# Recognition of a cryptochrome DASH domain by an antibody Fv

The target was the photolyase/cryptochrome alpha/beta domain of cryptochrome DASH from Natronomonas pharaonis: DTAVVWFRDDLRVTDNPTLADAVAAAETVIPVYTFDPDRYTESEYGPPKTGGHRAVFRRQAVADLRASLRDRGGDLLVRSGRPATVVPELAQRAGADAVYAQTKPATEERRRAADVASALDDAGIALRQRWTHTL

The starting binder was this antibody Fv: VH: QVQLVQSGAEVKKPGASVKVSCKASGYTFTEYSINWMRQAPGQGLEWMGWILAKSGKPKYADKFQGRVTFTLDTSISTAYMELSRLRSDDTAVYYCARRLGLFGPLAYWGQGTLVTVSS VL: DVVMTQSPLSLPVTLGQPASISCRSSQSLLNLFGNNLLHWYLQKPGQSPQLLIYKASIRASGVPDRFSGSGSGTDFTLKISRVEAEDVGVYYCMQDDHSPRTFGQGTKLEIK

Structure prediction before any mutation:
């Protein structure tokens, strides 16, 4: 009766179908975000004007999400590492029945989700994905 | 504002059943579980279980397994607790409660429903 | 089940004086986030329980700052810096980290 929510680009609590599905399916919900080093190649160490802007916005969005979850009595588990390592490890430690995540169409994002799904399947845990409206 | 309003007090004989209602308002009913507790006169609080409002999936404390049933009517945003084969030691005030936000502690409590079981 | 033990069970206090209530759990209440899922409730005479403190130390909305909570793991304390007449009632700790949820026995605070 525990669900993990793997936040990807849907860094919001309101109007979030992935979060809503998890809350509908389990009484205990564990929000997780991980900074994937492969998305942050040289951006954290590159020229401040270009790579730094994207990294700063992402960190601020994650901080805003954590604050929103805390305002609602929850929290956000923030890690750094590849999703296929971090998400299954946390799901196993939490005793989760399933992991819920946004479906993302880009090729590299589909590969990340497939890697996570494969690692979760090895642990007997389902990955459930949802398209999120972005208007 | 979040409100949980419960049905009125009941007097029952041993062996009967009671069904307590908990009507919710001020939020989207299907997004939150409803927890049930009870409190015998002069005693502390005891958790009875929860029900997920969207799926209707219940969880019962072992002590009540087989005697308690949680149900919903989502069309009127109402949760129900039914306790069967009543005994005198089931005399208590029964409470429904909802979490603070989606994840927090039980923060919004109904006013309580006194159920008295006497012969 | 996680056993929650409160002390004292009866707490007579002079108005304006401090009060302190202890709650101990049979298992750690520290979760994956590093939060202690220990909550404090006040049940005033004739009323439903009302949330005072959650996650060991966070005051609920509308709760006066004379109430504070502390502790970690298995040992927790609720403090009232200056007891007022409206503080009369029974105080419960509740753990939310383990299923089933369990409550302490209650501490009855009275003005002497």
């Amino acid at each position: 009766d525990t669900a993990v929510v793997w936040f990807r680009d849907d860094l919001r609590v309101t109007d979030n179908p992935t979060l809503a599905d998890a809350v509908a399916a389990a009484e205990t919900v564990i929000p997780v975000y991980t900074f994937d080093p492969d998305r942050y190649t040289e951006s954290e160490y590159g020229p401040p004007k270009t790579g730094g802007h994207r990294a700063v916005f992402r960190r601020q969005a994650v901080a805003d999400l954590r604050a929103s979850l805390r305002d609602r009595g929850g929290d956000l588990l923030v890690r750094s590492g590849r999703p296929a390592t971090v998400v299954p490890e946390l799901a196993q430690r939490a005793g989760a029945d399933a992991v819920y995540a946004q479906t993302k169409p880009a090729t590299e994002e589909r590969r990340r989700a497939a890697d996570v799904a494969s690692a979760l399947d090895d642990a007997g845990i389902a990955l459930r994905q949802r398209w999120t409206h972005t208007l | 504002q979040v409100q949980l309003v419960q049905s009125g007090a009941e007097v029952k004989k041993p062996g009967a059943s009671v069904k307590v209602s908990c009507k919710a308002s001020g939020y989207t009913f299907t997004e939150y579980s409803i927890n049930w507790m009870r409190q015998a006169p002069g005693q502390g609080l005891e958790w009875m279980g929860w029900i997920l409002a969207k799926s209707g999936k219940p969880k019962y404390a072992d002590k009540f397994q087989g005697r308690v049933t949680f149900t919903l009517d989502t069309s009127i945003s109402t949760a129900y607790m039914e306790l069967s084969r009543l005994r005198s030691d089931d005399t208590a005030v029964y409470y429904c409660a909802r979490r603070l936000g989606l994840f927090g502690p039980l923060a919004y409590w109904g006013q309580g429903t006194l159920v008295t079981v006497s012969s | 089940d996680v056993v929650m033990t409160q002390s004292p069970l009866s707490l007579p206090v002079t108005l304006g004086q401090p009060a302190s209530i202890s709650c101990r759990s049979s298992q750690s209440l520290l979760n994956l986030f590093g939060n202690n899922l220990l909550h404090w409730y006040l049940q005033k005479p004739g009323q439903s329980p009302q949330l005072l403190i959650y996650k060991a130390s966070i005051r609920a909305s509308g709760v006066p700052d004379r109430f504070s909570g502390s502790g970690s793991g298995t040992d927790f304390t609720l403090k009232i810096s200056r007891v007022e007449a409206e503080d009369v009632g029974v105080y419960y700790c509740m753990q939310d980290d383990h299923s089933p949820r369990t409550f302490g026995q209650g501490t009855k605070l009275e003005i002497k």

Each chain is numbered sequentially, without an antibody numbering scheme. Binder residues carry the prefix VH or VL, and all others belong to the target. All structures and effects on binding described here were predicted by computation, and none was measured in a laboratory.

The site included a helix running into the Ala26–Glu27 loop, and a second stretch from Arg72 to Leu77. Glu27 formed salt bridges with VH Arg99 and VL Arg101, with VH Trp50 and VH Leu52 alongside, while Asp1 paired with VH Lys57. In CDR-H3, VH Phe103 lay against Leu19, Val29, Leu69 and Gly74. From CDR-L1, VL Phe33 covered Ile30, Pro31 and Asp75 through Leu77, and VL Leu32 met Arg93 and Ala94.

## VH W50K

The CDR-H2 mutant VH W50K ranked about level with the starting design. The tryptophan had rested against Asp1 and Glu27, whereas the lysine donated hydrogen bonds to the backbone of Val23 and Ala26. VH Lys54 gained a salt bridge to Asp15, but VL lost hydrogen bonds to Gly74 and Asp75. These changes may have cancelled out, and the tryptophan was kept.

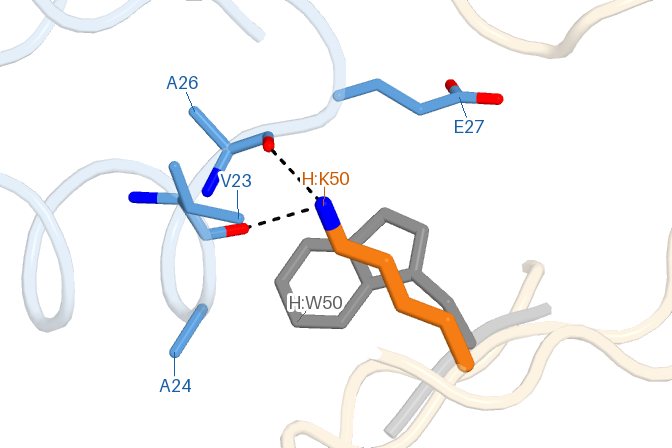
VH W50K near target Val23, Ala24, Ala26 and Glu27, with the old binder laid onto the new pose, the old side chain gray, the new one orange and target residues blue. Each close-up shows one of several predicted models, with close polar atoms joined by dashes; some don't hold up in repeat predictions, and the text doesn't count them.

## VH A107G + VL N31D

Combining VH A107G + VL N31D left the ranking essentially unchanged. Although both positions lay in CDRs, neither engaged the target consistently before or after mutation. The pair was not carried forward.

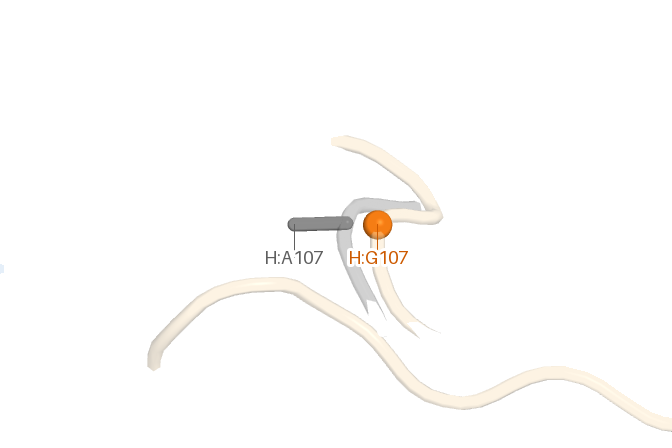
VH A107G, with no target residue near enough to draw.

## VH R99F

VH R99F, in CDR-H3, ranked far lower than the starting design and was discarded. The salt bridge to Glu27 disappeared, and the phenyl ring found no lasting partner. Removing a positive charge from beside this carboxylate was the likely cost, though contacts with Leu69 and Gly73 were also lost.

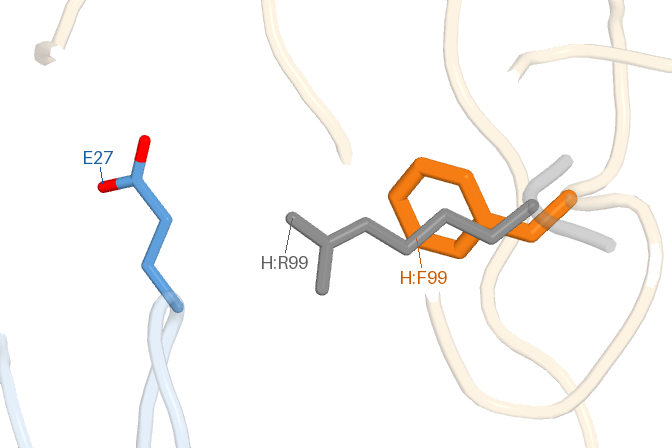
VH R99F beside target Glu27.

## VH W50Y

With VH W50Y, the design ranked neither appreciably higher nor lower. The smaller ring still lay against Glu27 but no longer reached Asp1. Glu27 lost its salt bridge to VL Arg101 and gained a hydrogen bond from VH Asn35. The position thus tolerated both tyrosine and lysine, but tryptophan stayed.

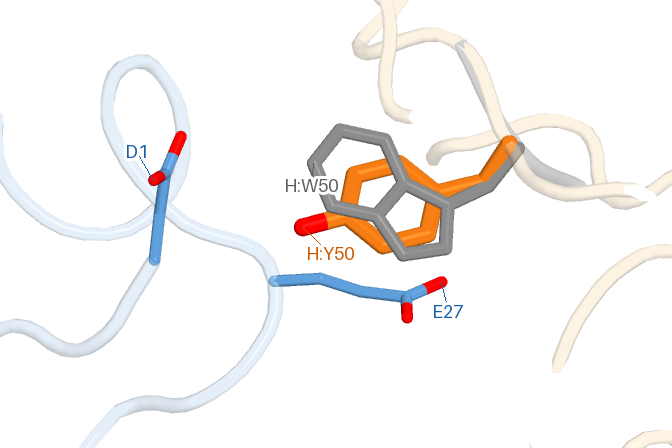
VH W50Y with target Asp1 and Glu27.

## VL N35K

The CDR-L1 mutation VL N35K made little difference to the ranking and was not retained. Asparagine had hydrogen-bonded to Asp75, which the longer lysine only grazed, and the salt bridge between VL Arg101 and Glu27 was lost. Placing a positive charge near an aspartate was not enough to create an ion pair.

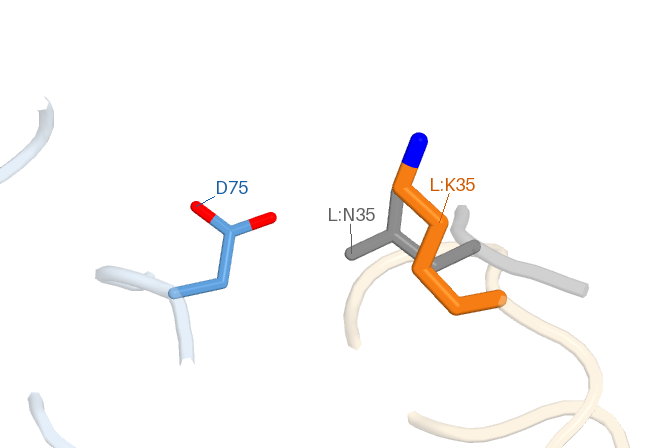
VL N35K beside target Asp75.

## VH K57Y

VH K57Y, in CDR-H2, ranked far lower, leaving the starting sequence as the best design so far. The tyrosine leaned on Ala24, giving up the lysine's salt bridge to Asp1. Glu27 also lost its contacts with VH Trp50 and VL Arg101, so the penalty may have reflected a wider disturbance of this acidic region.

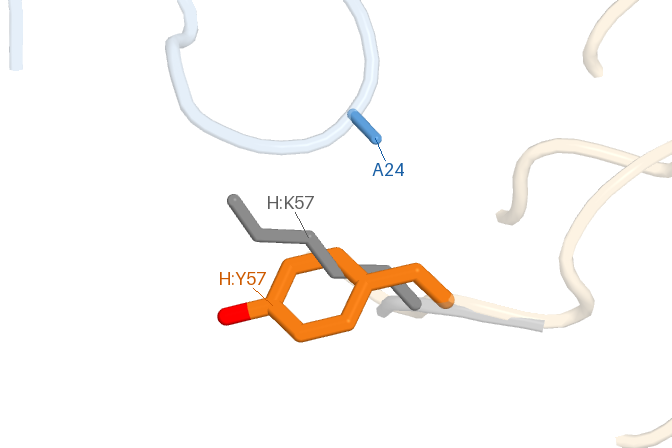
VH K57Y near target Ala24, with the old binder laid onto the new pose.

## VH L52K + VH G101L

The double mutant VH L52K + VH G101L ranked far higher and became the best design so far. VH Leu52 had lain along Ala25, Ala26 and Glu27. The lysine instead touched Ala24 and Ala26 and hydrogen-bonded to the backbone of Val23 and Ala26, a plausible fit because carbonyls at the end of a helix often lack partners.

In CDR-H3, glycine had scarcely reached Arg72, whereas leucine supplied a side chain to rest against it. VH Ser55 and VH Lys57 also gained hydrogen bonds to the target backbone. Since the mutations arrived together, this mutant could not apportion the gain.

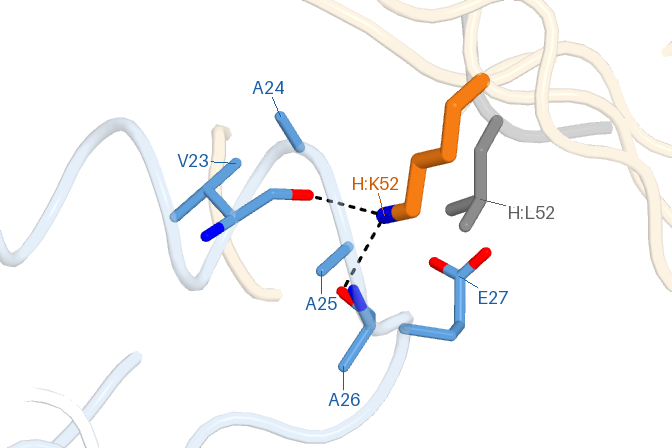
VH L52K with target Val23, Ala24, Ala25, Ala26 and Glu27.

## VL I58T + VL A60V

VL I58T + VL A60V ranked on a par with the best design so far and was not adopted. Neither CDR-L2 position held a persistent contact in either form. The salt bridge from VH Lys57 to Asp1 vanished without evident cost, suggesting that its loss alone did not explain the VH K57Y result.

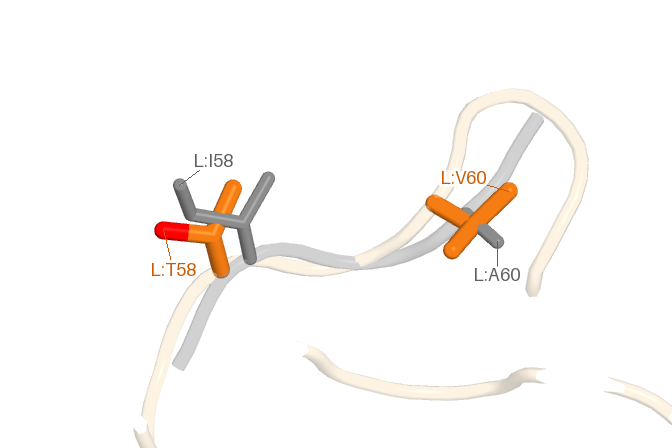
VL I58T + VL A60V, with no target residue close enough to show.

## VH L101G + VL I58R

The mutant VH L101G + VL I58R ranked lower, so VH Leu101 remained. The restored glycine again only brushed Arg72, and Glu27 lost hydrogen bonds from VH Ser33 and VH Arg99. VL Arg58 did not engage the target. Loss of the leucine was therefore the likelier cause, although an effect of the added charge could not be excluded.

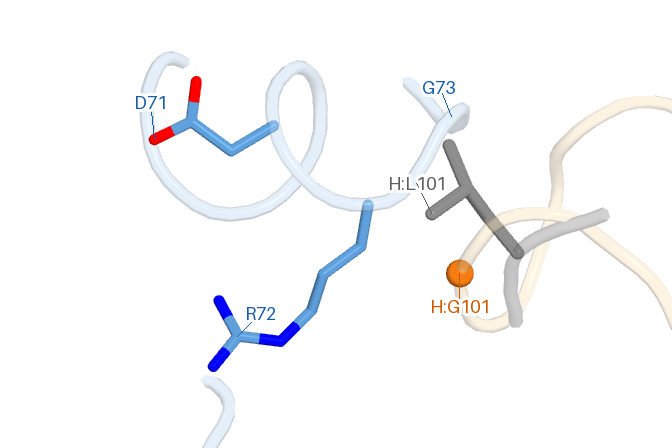
VH L101G near target Asp71, Arg72 and Gly73.

## VH K52Y + VH S55I + VL F33W

Together, VH K52Y + VH S55I + VL F33W ranked higher, and all three were carried forward. Both VH positions exchanged hydrogen bonds to the target backbone for nonpolar contact: the tyrosine covered Ala20, Val23 and Ala24, and the isoleucine met Ala20 and Ala24. The small side chains of this helix face probably left room for bulky groups to lie close.

VL Trp33 kept the phenylalanine's contacts and added a hydrogen bond to the Leu76 backbone, while VH Lys57 lost its bonds to Asp1 and Ala25. The gain could be assigned only to the combination.

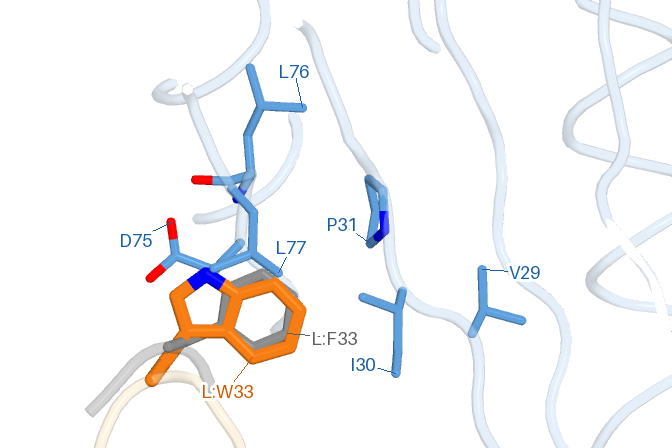
VL F33W with target Val29, Ile30, Pro31, Asp75, Leu76 and Leu77.

## VH F103P + VL W33N + VL K55Y

VH F103P + VL W33N + VL K55Y ranked far lower and was dropped. No reliable arrangement of the complex was predicted, so the new contacts could not be read. Beforehand, VH Phe103 had lain against Val23, Val29, Gly73 and Gly74 and shared a backbone hydrogen bond with Arg72. VL Trp33 had covered the patch around Ile30 and Leu77, while VL Lys55 only skimmed Gly73. Removing both aromatic rings plausibly undermined the interface, and proline, which lacks a backbone NH, may also have distorted CDR-H3.

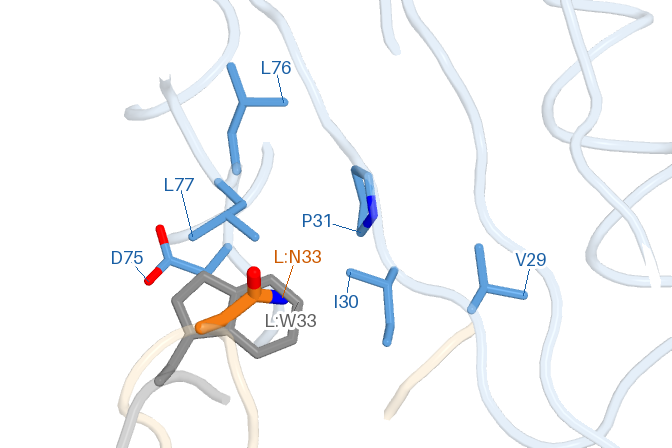
VL W33N with target Val29, Ile30, Pro31, Asp75, Leu76 and Leu77.

## VH N35R

VH N35R, in CDR-H1, ranked slightly higher and became the best design so far. The asparagine had made no stable contact, but the longer, charged arginine formed a salt bridge with Glu27. VH Trp47 and VH Lys59 lost their packing against Glu27 and Ala25, respectively, which may have limited the benefit.

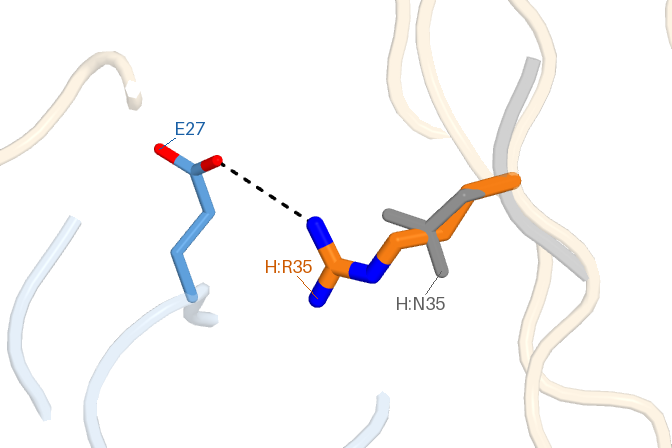
VH N35R beside target Glu27.

## VH Y52K + VL L32P + VL W33F

The triple mutant VH Y52K + VL L32P + VL W33F ranked far lower and was set aside. Of the tyrosine's helix contacts, the lysine kept only Ala24. VH Ile55 lost contact with the helix, and VH Arg35 lost its salt bridge. VL Pro32 met Ile30 and Leu90 where leucine had met Leu77 and Arg93, and VL Phe33 could not hydrogen-bond to Leu76. With both chains altered, no single cause was established.

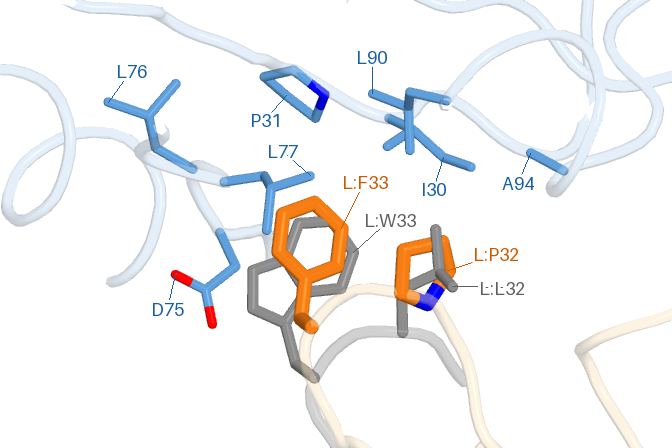
VL W33F + VL L32P with target Ile30, Pro31, Asp75, Leu76, Leu77, Leu90 and Ala94.

## VL W33F

On its own, VL W33F ranked slightly higher and was kept. Phenylalanine gave up Pro31 and the hydrogen bond to Leu76 but still covered Ile30 and Asp75 through Leu77, and VL Leu32 regained Ala94. These contacts did not clearly explain the small gain. The result did suggest that the other mutations drove the preceding fall, and that the VH pair accounted for the rise with VH K52Y + VH S55I + VL F33W.

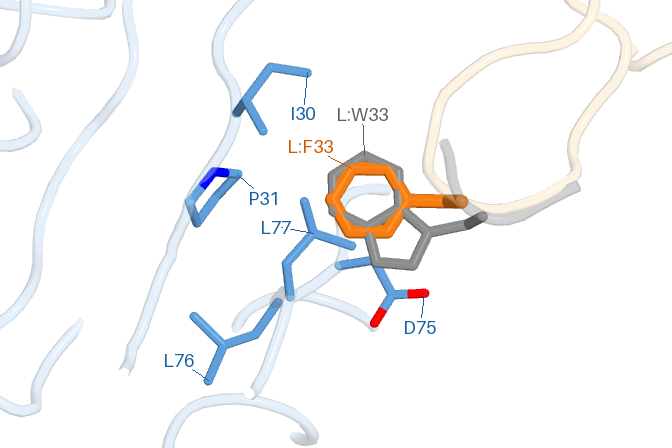
VL W33F with target Ile30, Pro31, Asp75, Leu76 and Leu77.

## VH Y52L

Restoring the original leucine through VH Y52L gave a mutant that ranked lower, so the tyrosine stayed. Leucine reached Ala24 but not Ala20 or Val23. VH Ile55 also lost Ala20, and the salt bridge from VH Arg35 to Glu27 broke, as in the mutant containing VH Y52K. The broad ring appeared both to cover the helix and to hold its neighbours in position.

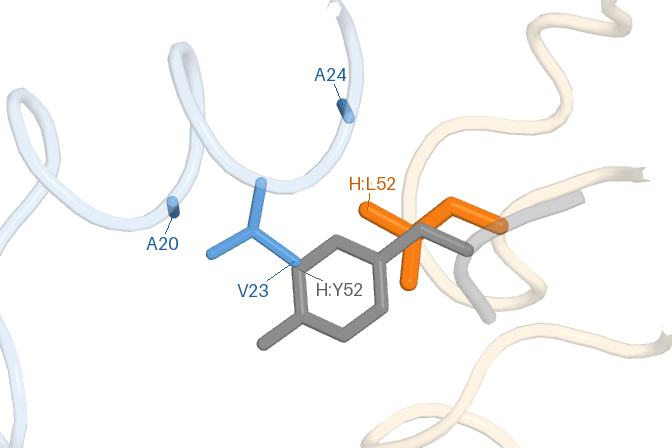
VH Y52L with target Ala20, Val23 and Ala24.

## VH N35R + VH L52Y + VH S55I + VH G101L

The best design overall had this sequence: VH: QVQLVQSGAEVKKPGASVKVSCKASGYTFTEYSIRWMRQAPGQGLEWMGWIYAKIGKPKYADKFQGRVTFTLDTSISTAYMELSRLRSDDTAVYYCARRLLLFGPLAYWGQGTLVTVSS VL: DVVMTQSPLSLPVTLGQPASISCRSSQSLLNLFGNNLLHWYLQKPGQSPQLLIYKASIRASGVPDRFSGSGSGTDFTLKISRVEAEDVGVYYCMQDDHSPRTFGQGTKLEIK

It carried four VH mutations and the original VL. It ranked far higher than the starting design, and its interface was predicted with confidence.

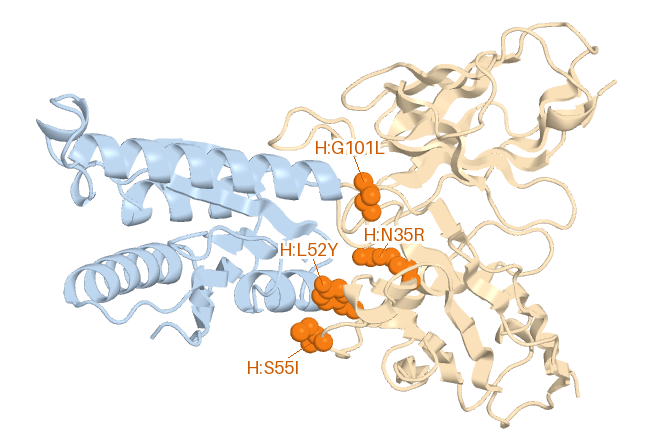
The final complex, with the target pale blue, the binder pale orange and side chains that differ from the start shown as orange spheres.

## What the predictions favored

On the helix face of Ala20, Val23 and Ala24, the predictions favored broad nonpolar coverage, supplied by VH Tyr52 alongside VH Ile55. Around Glu27 they favored positive charge and hydrogen-bond donors. VH Arg35 helped slightly, and VH Trp47, VL Ser99 and VL Arg101 completed the final network. VH position 50 was permissive in the starting design.

Near Arg72, the preferred designs carried the aliphatic VH Leu101 and the aromatic VH Phe103, with CDR-H3 hydrogen-bonded to the target backbone. The patch around Ile30 and Leu77 took VL Leu32 and an aromatic ring at VL position 33, where phenylalanine slightly outranked tryptophan.

The clearest changes to avoid were aromatic replacements of VH Arg99 or VH Lys57, both costly in the starting design even though neither residue was among the final contacts, and shrinking VH Tyr52 to leucine. Predicted binding also fell sharply in the combinations that put proline into the contacting part of CDR-H3 or CDR-L1 while removing aromatic coverage.